Changing a minibinder against a MmcQ/YjbR family protein

The target was a MmcQ/YjbR family DNA-binding protein from Bacteroidota.

Target sequence: MTSYDFIIDLLYPLELRQRKMFGVDAYYIEDKMVFALREKNHNIIDNGIWIATTKQHHQKLKHTFKTIKPIETIGIKSWLMLPASSDIFEYEVQLLVHLIRMRSPLIGIIPKSQISKK

Starting binder sequence: SKKKEKIKKIRERIYDFVKIFPEDLEEFTKEDFEKLIKILAEDEELDLEDFDIEEFFKELLKFVSKYDDELHKKVKKILQ

No binder here was made or tested; all structures and binding effects are predictions.

Judged against the starting design, the first incumbent, F21A/I39L/D69E was predicted to weaken binding. In binder helix 1, Phe21 had rested against target Phe22, Ile76 and Trp79, whereas Ala21 reached only Ile76. Binder Leu39 added target Thr73 to the existing Ile74 contact, but Glu69 lost Asp69's salt bridge to target Lys118. Removing a ring from a hydrophobic cluster was a plausible cost, though not an isolated one.

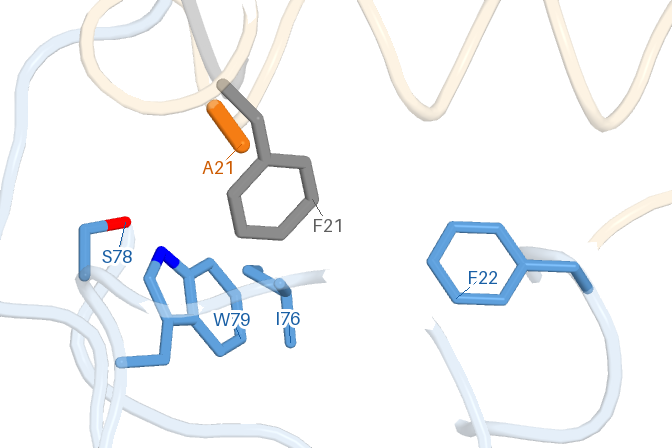
F21A near target Phe22, Ile76 and Trp79, with the old side chain gray, the new one orange and target residues blue. In every panel, a dashed line is a polar contact in that particular model; the text goes by what most predictions agree on, which may be fewer bonds.

The F17Y substitution sharply reduced predicted affinity. Binder Phe17 had lain against target Phe22 and Ile76, and the mutant could not be placed reliably on the target. Tyrosine adds only a hydroxyl, which suggests that this nonpolar patch lacked room or a hydrogen-bond partner for it.

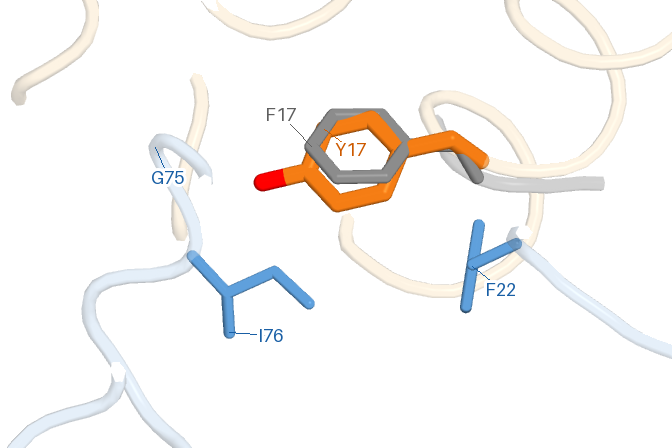
F17Y beside target Phe22, Gly75 and Ile76.

The expected effect of D16Y/D43T/D69E on affinity was strongly detrimental. Binder Asp16 and Asp69 had formed salt bridges with target Arg19 and Lys118, and Asp43 had hydrogen-bonded to the backbone of target Gly23. No dependable complex emerged, and the three changes could not be weighed separately.

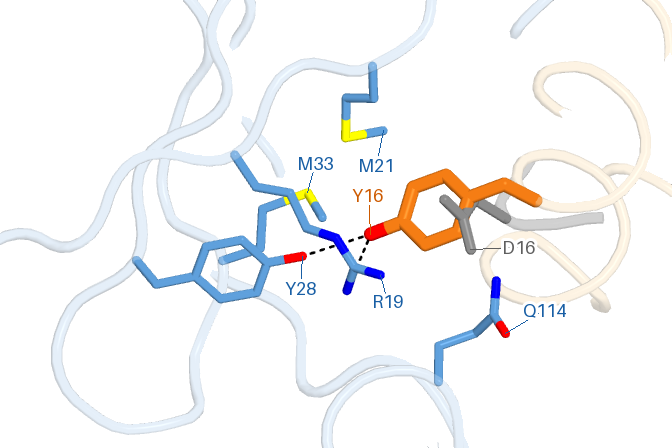
D16Y among target Arg19, Met21, Tyr28, Met33 and Gln114.

Compared with the incumbent, F21Y greatly diminished modelled binding. Binder Phe21 had nestled among target Phe22, Ile76 and Trp79, but with tyrosine the bound arrangement became uncertain. Burying a polar hydroxyl among those side chains was probably costly.

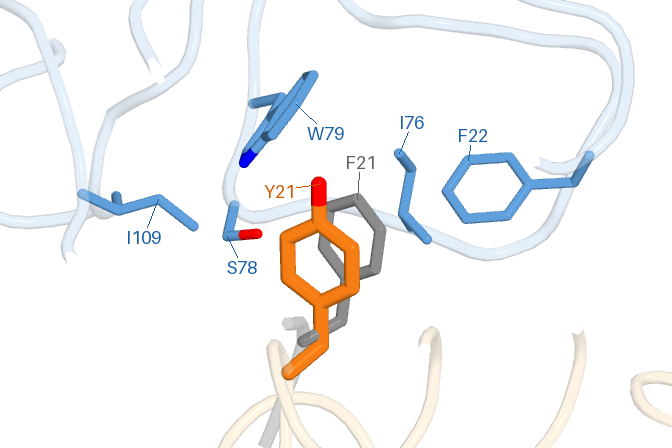
F21Y, overlaid on the earlier design's pose, with target Phe22, Ile76 and Trp79.

The P22E substitution enhanced predicted affinity, and this mutant became the incumbent. Binder Pro22, in helix 1, had made no lasting contact with the target, whereas Glu22 formed a salt bridge with target Lys112. The charge pair may explain the gain, although replacing proline, which lacks a backbone amide hydrogen, could also have steadied the helix.

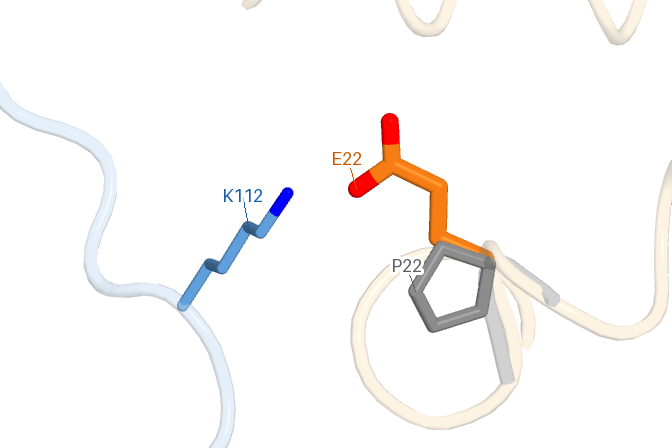
P22E beside target Lys112.

No effect on affinity was expected from L71I, and the incumbent stayed. Binder Leu71, in helix 4, had no regular target partner, and Ile71 only grazed target Lys112. New contacts appeared from binder Ile39 to target Thr73 and from binder Tyr67 to target Ile115 and Lys117, without evident benefit.

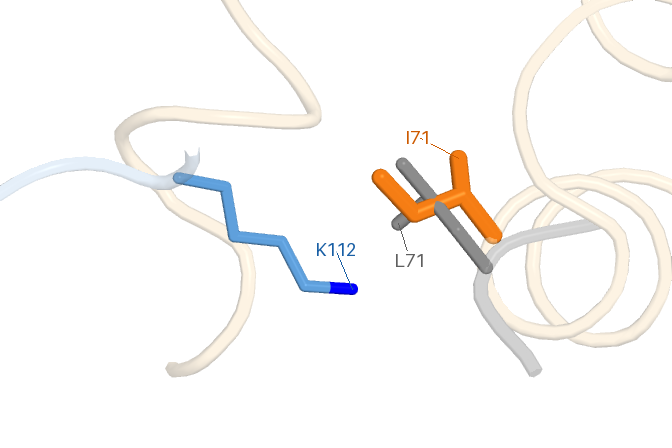
L71I near target Lys112.

Judged against the incumbent, K19Q/L36V/D43E improved predicted binding, and all three changes were carried forward. Binder Lys19 had merely brushed target Lys112 and Gln114, while Gln19 lay against target Pro111 and Lys112 and hydrogen-bonded to the backbone of Lys112 and Ser113. A neutral amide plausibly suited this lysine-bearing loop better than another positive charge. In binder helix 2, Val36 kept the contact with target Phe22, and Glu43 reached that ring while retaining the bond to target Gly23. Elsewhere, binder Glu12, Arg13 and Asp16 gained contacts with target Ile115, Met21 and Gln114, respectively, though Asp16 lost its salt bridge. No single change could claim the credit.

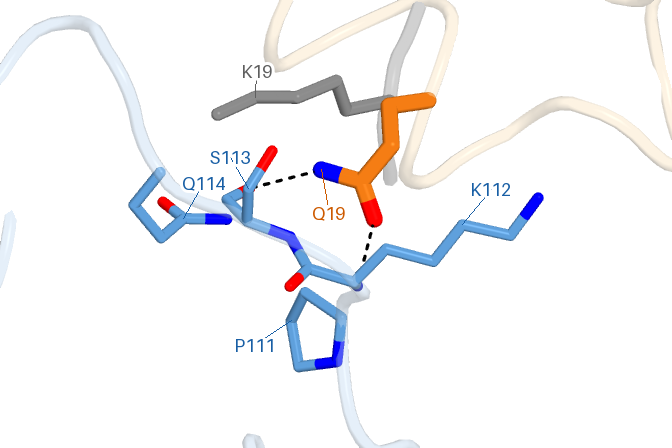
K19Q alongside target Pro111, Lys112, Ser113 and Gln114.

The E23K substitution greatly reduced computed affinity. Binder Glu23, in helix 1, had leaned on target Lys55 and hydrogen-bonded to its backbone, whereas Lys23 found no steady partner. Contacts with target Pro111 and Ile115 were also lost, although binder Asp16 regained its salt bridge. Repulsion between the new lysine and target Lys55 was a likely cause.

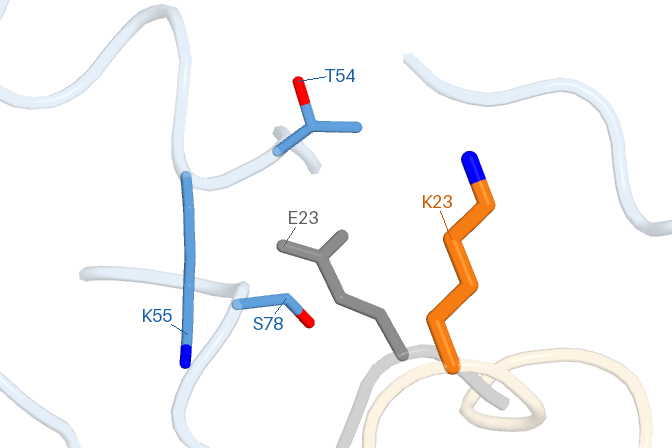
E23K near target Thr54, Lys55 and Ser78.

For D16I/E23Y/F28T, the predicted effect on affinity was severely detrimental. Binder Asp16 had hydrogen-bonded to target Ile115 and Ser116, while Ile16, whose side chain cannot make such bonds, met target Met21 and Phe22. Binder Tyr23 left target Lys55 for Thr54, Ile109, Ile110 and Lys112, and binder Thr28 traded Phe28's contact with target Gly75 for a light touch on Lys77. The whole binder shifted, so the new contacts apparently came at the expense of better ones.

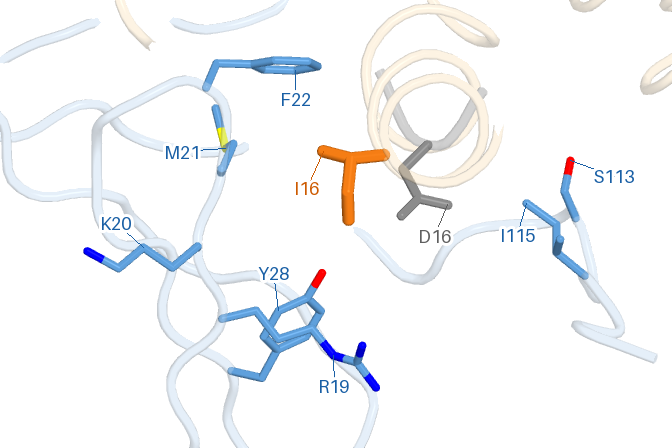
D16I with target Arg19, Met21, Phe22 and Ile115.

Relative to the incumbent, Y15F/E27D/D68L gave much weaker modelled binding. Binder Phe15 lost Tyr15's contact with target Ile115, and Leu68, in a binder loop, lost Asp68's salt bridge to target Lys112. Binder Asp27 paired with target Lys55, which Glu27 had only skimmed. That gain seemingly could not offset a looser hold on the target's C-terminal tail.

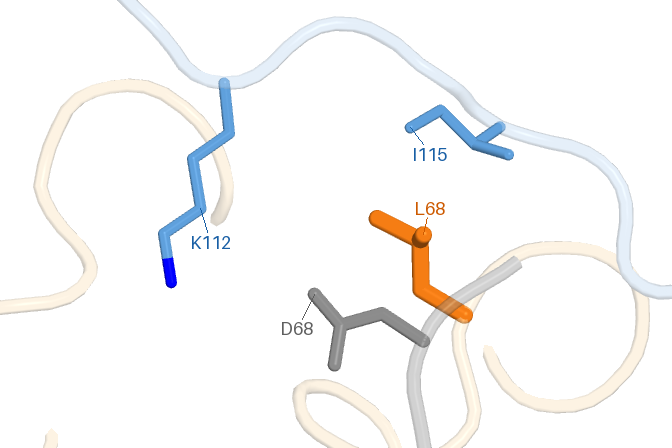
D68L beside target Lys112 and Ile115.

The E12Q/F17S/F21Y substitutions lowered predicted affinity steeply. Binder Gln12 gave up Glu12's contacts with target Ile115 and Ser116, and the small Ser17 kept target Phe22 but lost Ile76. Binder Tyr21 retained all of Phe21's partners, so tyrosine could fit here, at least beside serine, although its hydroxyl may still have been unfavorable.

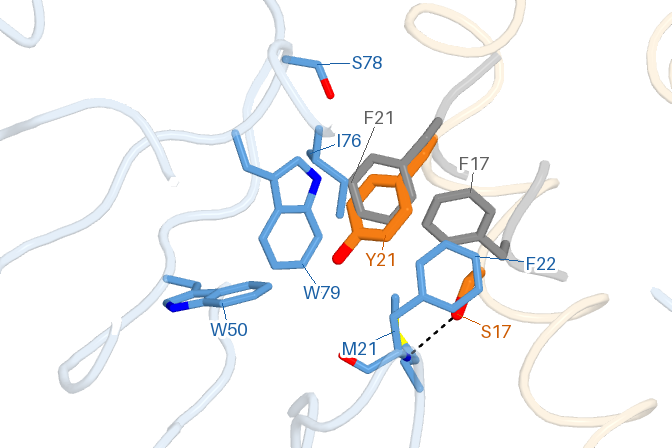
F21Y and F17S among target Met21, Phe22, Ile76 and Trp79.

The computed effect of D32L/V36W/E43Y on affinity was highly unfavorable. In binder helix 2, Leu32 made only glancing contact, as Asp32 had, and Trp36 met target Phe22, as Val36 had. Binder Tyr43 lay on target Phe22 and Gly23 but lacked Glu43's backbone hydrogen bond. That loss, or crowding by two large rings, may have been responsible; binder Arg13 and Phe21 also lost contacts with target Met21.

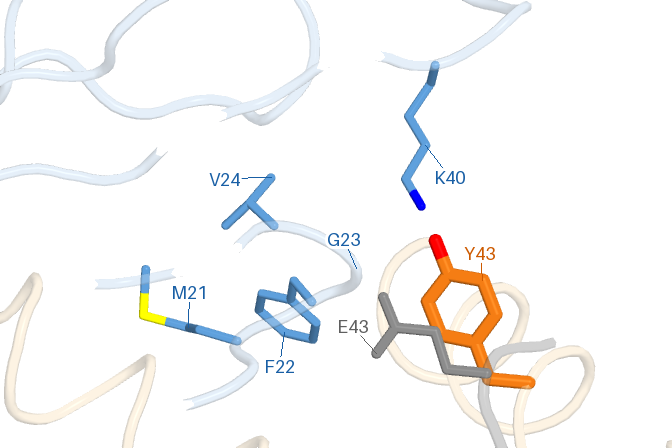
E43Y near target Phe22, Gly23 and Lys40.

Set against the incumbent, F28M/D32N/L71I was predicted to bind better, and it took over. Binder Asn32 settled against target Ile74, whereas Asp32 had only grazed target Gly75. Binder Met28 touched target Ile74 and Gly75 lightly, replacing Phe28's firmer contact with Gly75, and position 71 stayed out of steady contact. Removing a charge beside a hydrophobic loop may have helped, but only L71I had been tried alone, with no effect on an earlier incumbent.

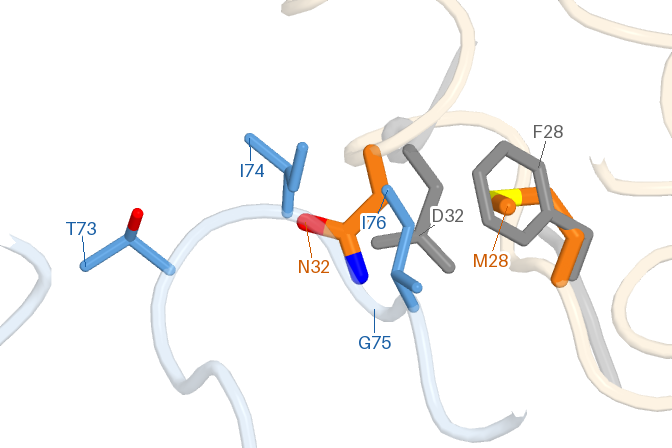
F28M and D32N beside target Thr73, Ile74, Gly75 and Ile76.

The Q19K/I20A/N32D substitutions markedly reduced expected affinity. Binder Lys19 lost Gln19's hydrogen bonds to the backbone of target Lys112 and Ser113. Binder Ala20 scarcely reached target Met33 and Pro111, which Ile20 had pressed against, and Asp32 met target Gly75 instead of Ile74. Lost hydrogen bonds and lost nonpolar contact could both have contributed.

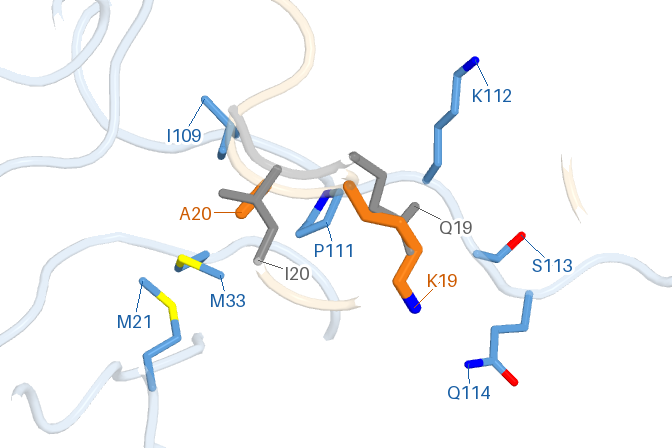
Q19K and I20A with target Met33, Pro111, Lys112 and Ser113.

The modelled effect of E12F/D24L/N32W on affinity was very damaging, and no trustworthy complex was obtained. Binder Glu12 had contacted target Ile115 and Ser116, and Asn32 target Ile74. Binder Asp24 had hydrogen-bonded to the backbone of target Lys77 and Ser78 and to the Ser78 side chain. Leucine cannot reproduce that network, making D24L a reasonable but unproven suspect.

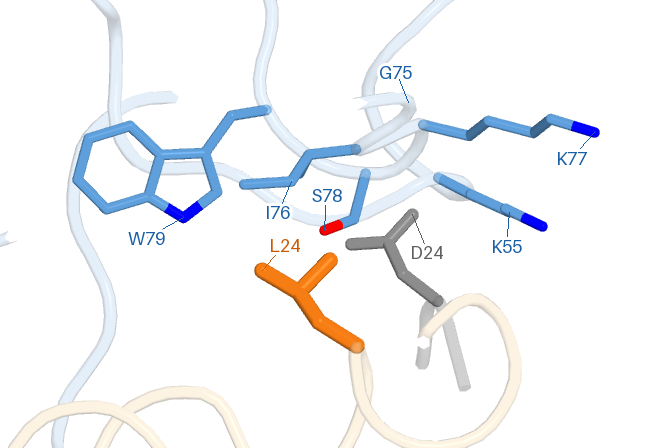
D24L near target Ile76, Lys77 and Ser78.

Judged against the incumbent, K9Y/N32F/I71W gave far poorer predicted binding. Binder Tyr9 brushed target Lys20 instead of the tail that Lys9 had grazed, Phe32 kept the contact with target Ile74, and Trp71 newly reached target Lys112. Meanwhile binder Ile39 and Phe63 lost target Phe22 and Ile115, respectively. These contacts did not clearly explain so large a drop.

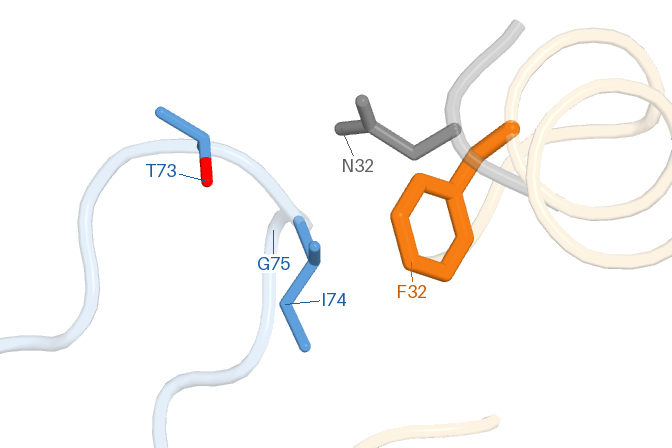
N32F beside target Thr73, Ile74 and Gly75.

The best design overall carried K19Q/P22E/F28M/D32N/L36V/D43E/L71I. It was predicted to bind far better than the start, and its interface was modelled with confidence.

Final binder sequence: SKKKEKIKKIRERIYDFVQIFEEDLEEMTKENFEKVIKILAEEEELDLEDFDIEEFFKELLKFVSKYDDEIHKKVKKILQ

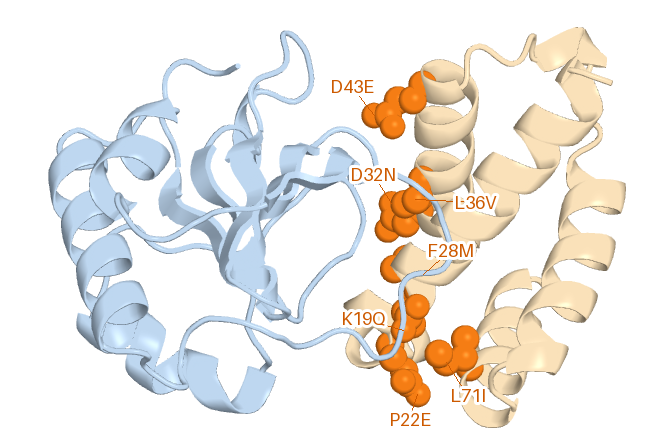
The final complex, with the target pale blue, the binder pale orange and side chains that differ from the start as orange spheres.

The predictions favored a binder whose helix 1 carried most of the interface. Its hydrophobic center had Phe17 and Phe21 against target Phe22 and Ile76, Phe21 also against target Trp79, and Ile20 against target Met33 and Pro111. From helix 2, the aliphatic Val36, Ile39 and Leu40 gathered around target Phe22.

Around that center, the favored side chains were mostly acidic or neutral and polar. Binder Asp16 and Gln19 hydrogen-bonded to the backbone of the target's tail, while binder Glu23, Asp24 and Glu43 did so at target Lys55, Lys77 and Ser78, and Gly23. Binder Glu22 and Asp68 paired with target Lys112, and binder Asn32 lay beside target Ile74.

The clearest things to avoid were tyrosine at binder position 17 or 21 and lysine at 23, each tried alone. Combined changes also argued, less directly, against shrinking the hydrophobic center, replacing hydrogen-bonding acids with nonpolar residues, and adding bulky aromatics to helix 2.